# An antibody Fv against a SEC-C domain-containing protein

The starting design was an antibody Fv that sat across a largely helical face of a SEC-C domain-containing protein from Eubacteriales, touching it mostly through the heavy chain. All complexes described here were modeled, and the binding outcomes are predictions drawn from them, not measurements.

Target: MSYYQDWTIKSENVENEQLYRAYVQRYYDLEKAAYDKILSEYPNNKELLVGTAKEMADKFGFPYSEMEVFVGFLDGIKNSLNNTLVVDEIVDDTPIELDIDYKKLYLNMLDAKADWLYKLSSWNQVFDQETMDSLKQEFRQSNMAHSDKVGRNDPCPCGSGKKYKKCCINK

Starting design: VH: QVQLKQSGPGLVQPSQSLSITCTVSGFSGRFQGIHWVRQSPGKGLEWLGVIAKGGGTKYNTPFTSRLSINKDNSKSQVFFKMNSLQSNDTAIYYCARTVFGLLGGFDYWGQGTLVTVSA VL: DILLTQSPVILSVSPGERVSFSCRASQSITNFLHWYQQRTNGSPRLLIKYATELESGIPSRFSGSGSGTDFTLSINSVESEDIADYYCQQSLSLKSTFGAGTKLELK

The predicted pose of the binder on its target:
Amino acid sequence: MSYYQDWTIKSENVENEQLYRAYVQRYYDLEKAAYDKILSEYPNNKELLVGTAKEMADKFGFPYSEMEVFVGFLDGIKNSLNNTLVVDEIVDDTPIELDIDYKKLYLNMLDAKADWLYKLSSWNQVFDQETMDSLKQEFRQSNMAHSDKVGRNDPCPCGSGKKYKKCCINK
Amino acid sequence: QVQLKQSGPGLVQPSQSLSITCTVSGFSGRFQGIHWVRQSPGKGLEWLGVIAKGGGTKYNTPFTSRLSINKDNSKSQVFFKMNSLQSNDTAIYYCARTVFGLLGGFDYWGQGTLVTVSA
Amino acid sequence: DILLTQSPVILSVSPGERVSFSCRASQSITNFLHWYQQRTNGSPRLLIKYATELESGIPSRFSGSGSGTDFTLSINSVESEDIADYYCQQSLSLKSTFGAGTKLELK
């Protein structure tokens, strides 16, 4: 069983709801710590972002017994990379490079509503506040464009509960 | 940018099948399931089933014999099919997402598909 | 099944008033309760997750409280755009259940 297959099984197994919730919370904790480390060491994080899967998991703080959770993390970041990462076949000695597009990563965290990630103070190592405010504005405007069939009196797609004309049109 | 966009016919004859497509876009590594919920005057909001990111399905017990949920990852689409519709199946049908895991609140909803089963 | 009972069925208030919505569960669901707003012809919109957590992009006039079996959604100063139906949902189990809703209307 590959790490990716193991991750898929465990992250979708709700037979014991208490154990499932503990597993999901464990993923969130490890994911947050990994991103915090990556962001905190920017721009001097290049050695951290290259290595074998086993080496990288260790550097990011994923115990070897939880390598499937590390591959879950890789599946989560892969769409924020400038390079292609194929998670399905990752084994311990698979060489990995994370060529992170930090603007795309931040926007994808906003899109996922992952406030435990995009509110990390370590983002200040990567972007100043003006840049982060600009990216938040870009995200809001992008959501308005993707809902171009929304009528003026329809609910706003941002989830504010306001009519589209009173909420996202003017922001 | 996560969006759930629904397509499919709204008027259905009795005993016919309903097919709805939910197109899911956005940050794919952050969700584990697409759920289906319908809303009717008689029963309000009613959970119908879920398909997990990995393809596993679970159905609400009354629907297990006539509901099928499938997906096509290459097109980012989830397909809802329900057979043997009757007039009490008239409802607005929604697809909805959980952010991570299969248990949680639904933070994105499709626009809904009004399905009318003619008498 | 876990039954969610919402009360009252209809709330009629003047703009600027504080309003509260009740949701009661037939068994303890700890904090696995979520609140939704649904405007006419709209989809449900998540307001509050896990009983008390305000969803991103939701105005701060909305708040949630409670745990176990008794839950409350509050709007501290109702605005005209808050006219909608409000629903609670439990996620203790995979088979989610919803309350029957409370309609908010202005006098």

Numbering is sequential along each chain. In CDR-H3, heavy-chain L102 and L103 lay against the target from E12 to R21, with the light chain also meeting R21. Heavy-chain R30 and K53 formed salt bridges with target E31 and D75, respectively, and both chains reached target K113.

## The heavy-chain loops and the light-chain edge

Swapping in heavy-chain R30T + light-chain L92D left a far weaker predicted binder. The arginine had paired with target E31, and the leucine's backbone had hydrogen-bonded to target R21. The variant could not be placed reliably, so its contacts offered no explanation.

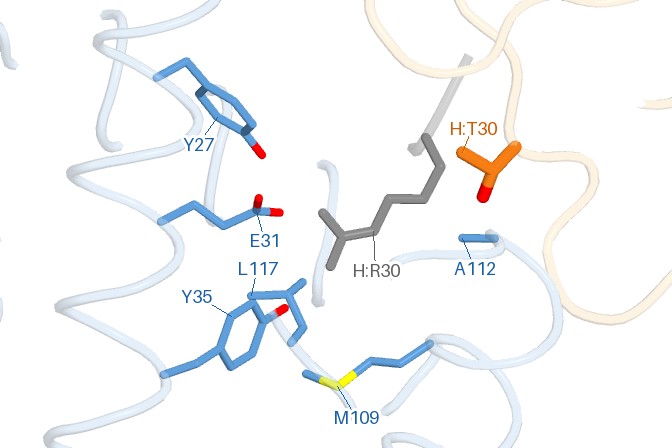
Heavy-chain R30T overlaid on the earlier pose, with the old side chain gray, the new one orange and target residues, including E31 and A112, blue. These views use one predicted model apiece and draw its polar contacts as dashes; only those that persist from model to model count as bonds in the text.

With heavy-chain L102A + light-chain S91T, the modeled hold loosened greatly. The leucine had rested on target E12 and V14 and bonded through its backbone to Y20, which alanine only grazed. Threonine lost the serine's backbone bond to target R21, and the pose moved. Either loss could have mattered.

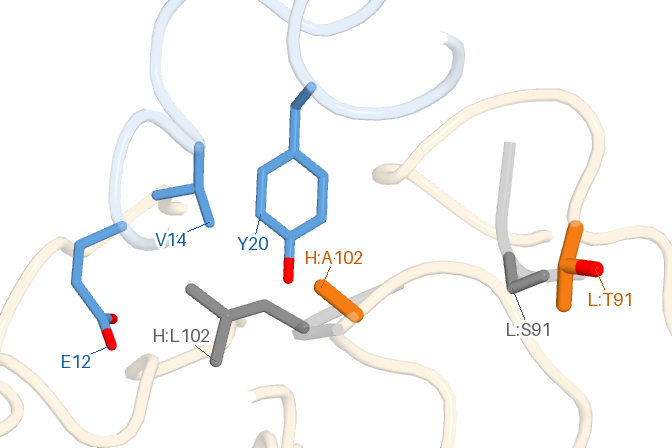
Heavy-chain L102A + light-chain S91T, with target E12, V14 and Y20.

The heavy-chain F100G + light-chain F32Y variant showed predicted binding on par with the parent sequence and was not kept. Glycine traded ring packing on target Y27 and Y28 for a backbone bond to Y28, while tyrosine still met target R21. In the shifted pose, heavy-chain F31 settled against target W7, V24 and Y27, perhaps compensating.

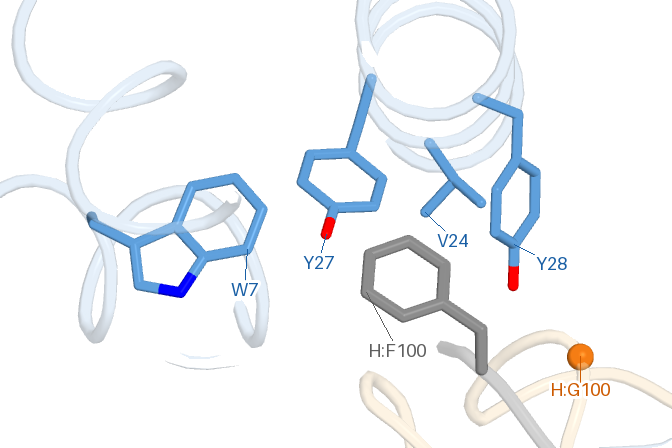
Heavy-chain F100G, with target W7, V24, Y27 and Y28.

The binder bearing heavy-chain F31I + G54H was predicted to stick better and became the parent sequence. The phenylalanine had lacked a steady partner, whereas isoleucine, in an adjusted pose, reached target W7 and Y27. Histidine kept the backbone bond to target E12, hydrogen-bonded to Y4 and lay against Y4, T8 and E12. Its polar ring plausibly suited this mixed surface, though neither mutation was tested alone.

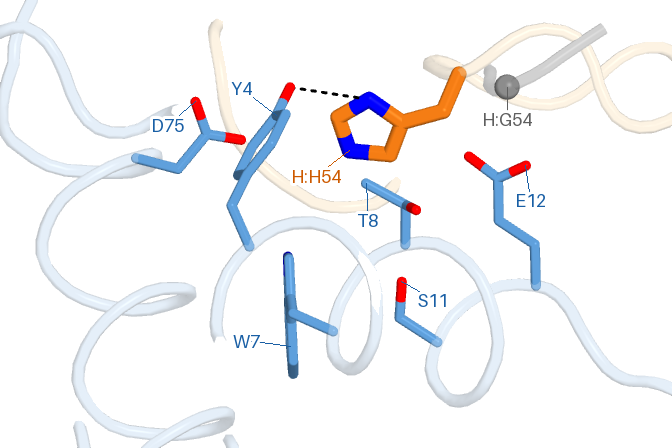
Heavy-chain G54H, with target Y4, W7, T8 and E12.

## Around target R21 and K113

Introducing heavy-chain L103N + D107T made the Fv a much weaker binder in the prediction. Leucine had leaned on target E17, Y20 and R21, but asparagine merely brushed them, suggesting a loss of nonpolar packing. Threonine still met target K113, as aspartate had. The Fv also shifted, costing heavy-chain H54 its packing against target Y4.

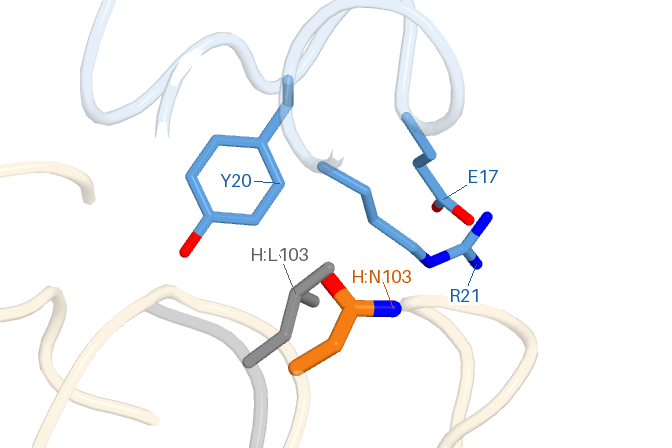
Heavy-chain L103N, with target E17, Y20 and R21.

Once heavy-chain L103R + light-chain F32E were present, the computed grip slackened sharply. Arginine gained a salt bridge to target E17 but brought its charge close to target R21 and lost the leucine's contact with Y20. Glutamate hardly reached R21, against which the phenylalanine had rested. Charge pairing apparently did not replace the packing.

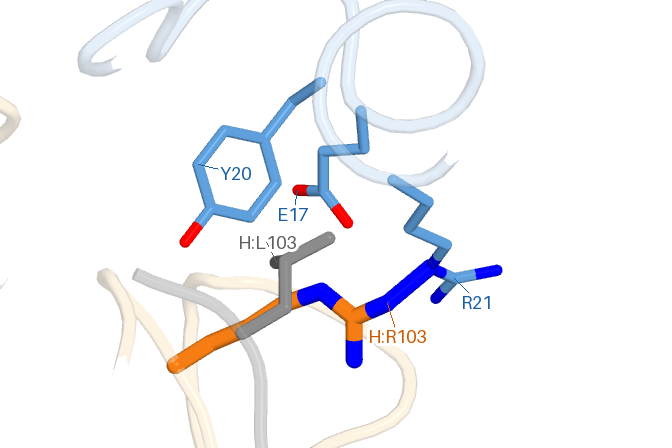
Heavy-chain L103R, with target E17, Y20 and R21.

The heavy-chain D107Q + light-chain F32G variant was expected to bind far more weakly than the parent sequence. Glutamine preserved contact with target K113, but glycine left target R21 without its aromatic neighbor, and heavy-chain L103 slipped off target E17. The missing ring seemed the likelier cause, although glutamine could have contributed.

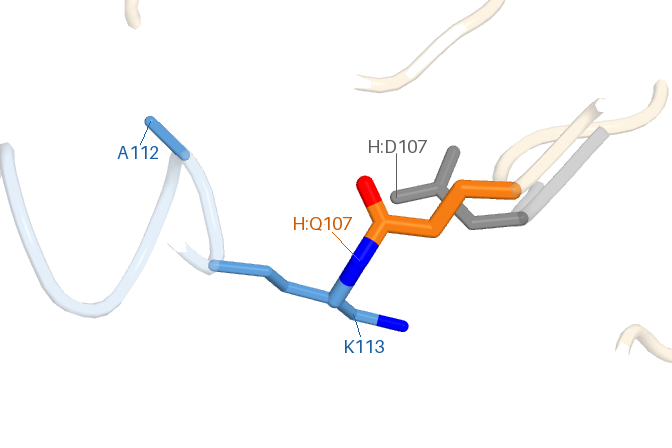
Heavy-chain D107Q, with target A112 and K113.

## The target's N-terminal region and the flanking contacts

The Fv carrying heavy-chain I31T + A52I stuck far worse in the model. Threonine gave up the packing on target W7 and Y27. The new isoleucine touched target E12 as alanine had, but the pose changed and heavy-chain L102 lost that same residue. Lost hydrophobic contact or crowding near E12 could have been responsible.

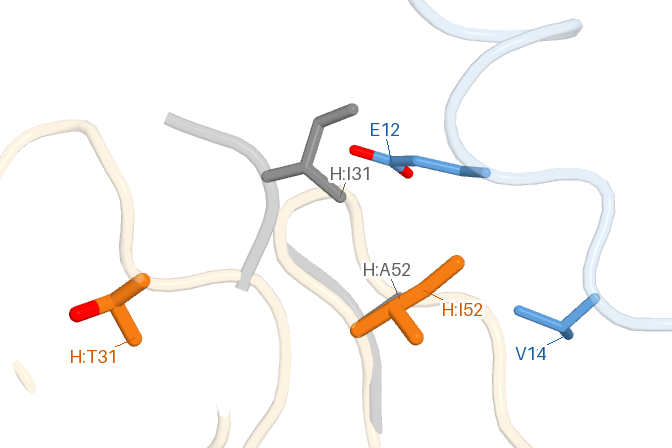
Heavy-chain I31T + A52I near target E12 and V14, with the old binder overlaid on the new pose.

Substituting heavy-chain R30T + L102V produced a far weaker predicted binder. In the parent sequence, arginine had bridged to target E31 and leucine had fitted against target E12, V14 and Y20. Valine is shorter, but with no dependable pose the drop could not be assigned to either mutation.

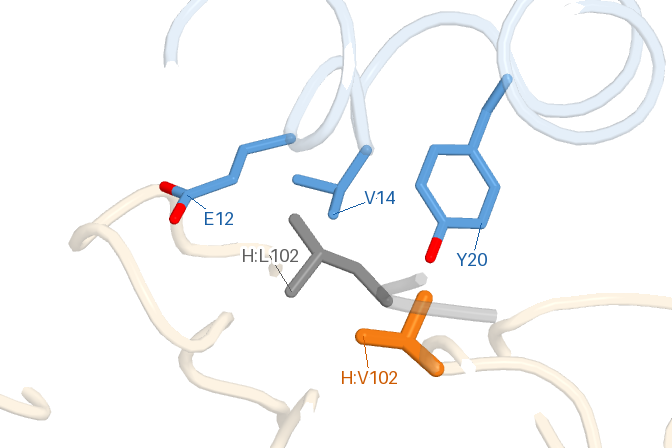
Heavy-chain L102V, with target E12, V14 and Y20.

With heavy-chain F100L + L103D, the predicted hold loosened, though less drastically. The new leucine kept the ring's contact with target W116 but exchanged Y28 for K113. Aspartate replaced broad packing with a salt bridge to target R21, while heavy-chain L102 came away from target E12 and V14. Again, an ion pair seemed not to repay the lost packing.

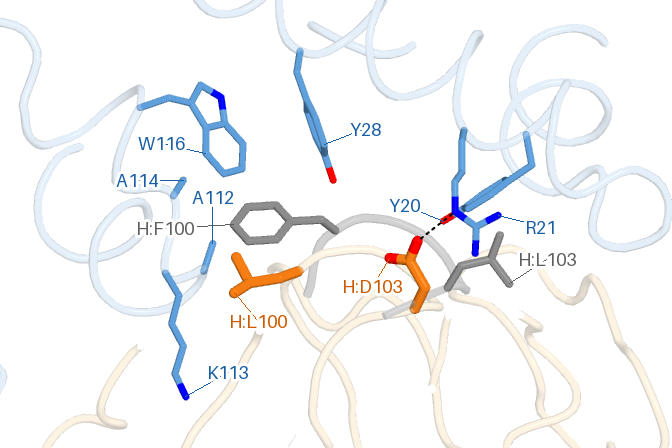
Heavy-chain F100L + L103D, with target R21, Y28, K113 and W116.

The variant combining heavy-chain Y108M with light-chain S93G + L94P showed far weaker computed binding. Tyrosine had lain against target K113, serine had skimmed target E17, and leucine had touched target V14 while bonding through its backbone to E17. Proline cannot donate a backbone hydrogen bond, but the pose was too uncertain to confirm that explanation.

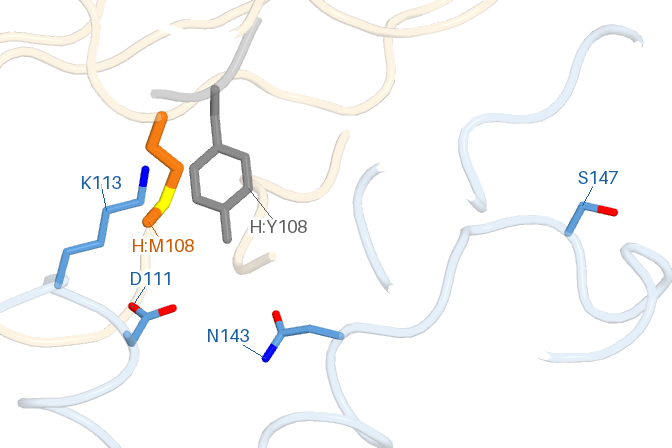
Heavy-chain Y108M, with target D111, K113, N143 and S147.

## CDR-H1, CDR-H2 and the base of CDR-H3

The binder bearing heavy-chain G29F + K58Y + V99F was predicted to stick better and became the parent sequence. Where glycine had scarcely met the target, heavy-chain F29 nestled among target Y35, G76, L105, N108, M109, A112 and L117, a largely hydrophobic pocket. Tyrosine replaced the lysine's salt bridge to target E15 with hydrogen bonds to the backbone of E12 and V14. Heavy-chain F99 found no lasting contact. Filling the pocket was a plausible but unisolated source of the gain, which came even as the shifted pose broke the bridge from heavy-chain R30 to target E31.

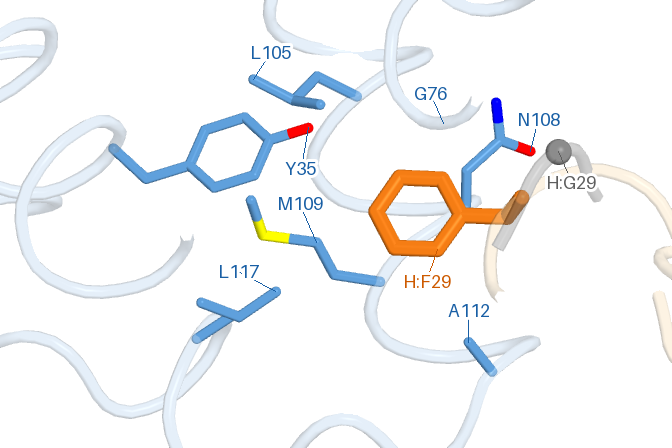
Heavy-chain G29F among target Y35, L105, M109 and L117, with the old binder overlaid on the new pose.

Swapping in heavy-chain D107S + light-chain S93M left a much weaker modeled binder. Before and after, these positions only grazed target K113 and E17, respectively, so local contacts did not explain the result. The pose moved, and heavy-chain R30 returned to target E31 while losing its bond to the A112 backbone.

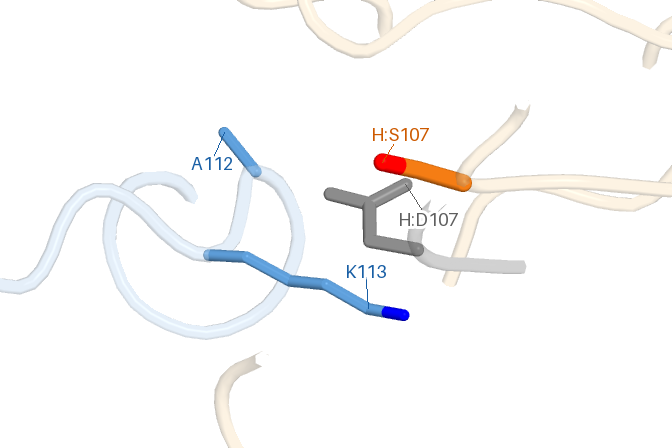
Heavy-chain D107S, with target A112 and K113.

With heavy-chain R30T + A52G, the predicted hold tightened, and both mutations were kept. Threonine rested against target W116 in place of the arginine's contacts with A112, while glycine eased away from target E12. Heavy-chain I31 and Q32 gained contacts with target Y28. R30T had appeared in two far weaker predictions, so its effect probably depended on its partner mutation or on the changed surroundings, including heavy-chain F29.

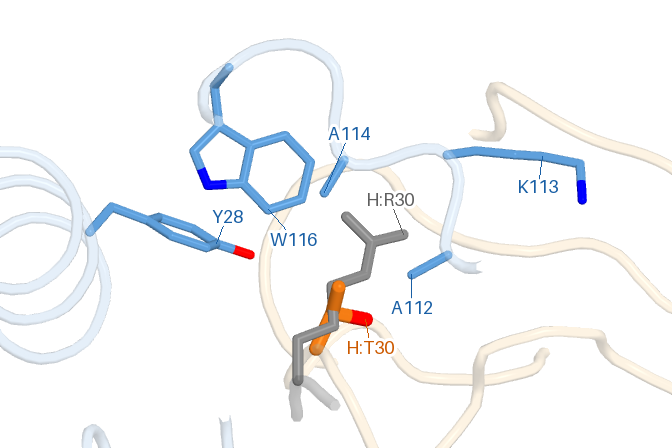
Heavy-chain R30T, with target Y28, A112 and W116.

## The whole interface

That last variant was the best overall, with a confidently modeled interface and far better predicted binding than the start. It carried heavy-chain G29F + R30T + F31I + A52G + G54H + K58Y + V99F and an unchanged light chain.

Final design: VH: QVQLKQSGPGLVQPSQSLSITCTVSGFSFTIQGIHWVRQSPGKGLEWLGVIGKHGGTYYNTPFTSRLSINKDNSKSQVFFKMNSLQSNDTAIYYCARTFFGLLGGFDYWGQGTLVTVSA VL: DILLTQSPVILSVSPGERVSFSCRASQSITNFLHWYQQRTNGSPRLLIKYATELESGIPSRFSGSGSGTDFTLSINSVESEDIADYYCQQSLSLKSTFGAGTKLELK

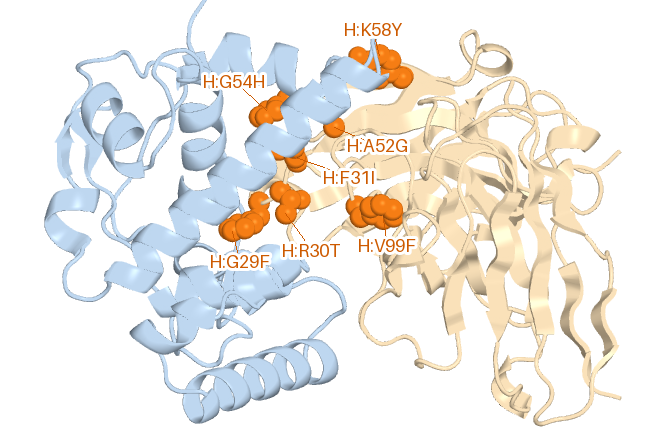
The final complex, with the target pale blue, the binder pale orange and side chains that differ from the start as orange spheres.

Because mutations always came in groups, preferences at single positions remained inferences. On the heavy chain, the predictions favored an aromatic ring at 29 for the pocket around target M109, a hydrophobic side chain at 31 against target W7 and Y27, and hydrogen-bonding rings at 54 and 58 near target E12. In that setting they also favored threonine at 30 together with glycine at 52.

They favored keeping heavy-chain L102 and L103 and an aromatic light-chain residue 32 along target E12 to R21, with light-chain L94 and heavy-chain D107 and Y108 left alone. The changes to avoid were shortening heavy-chain L102, making heavy-chain L103 polar or charged, and removing the light-chain ring beside target R21. Across this surface, the predictions generally preferred close packing and hydrogen bonds to added salt bridges.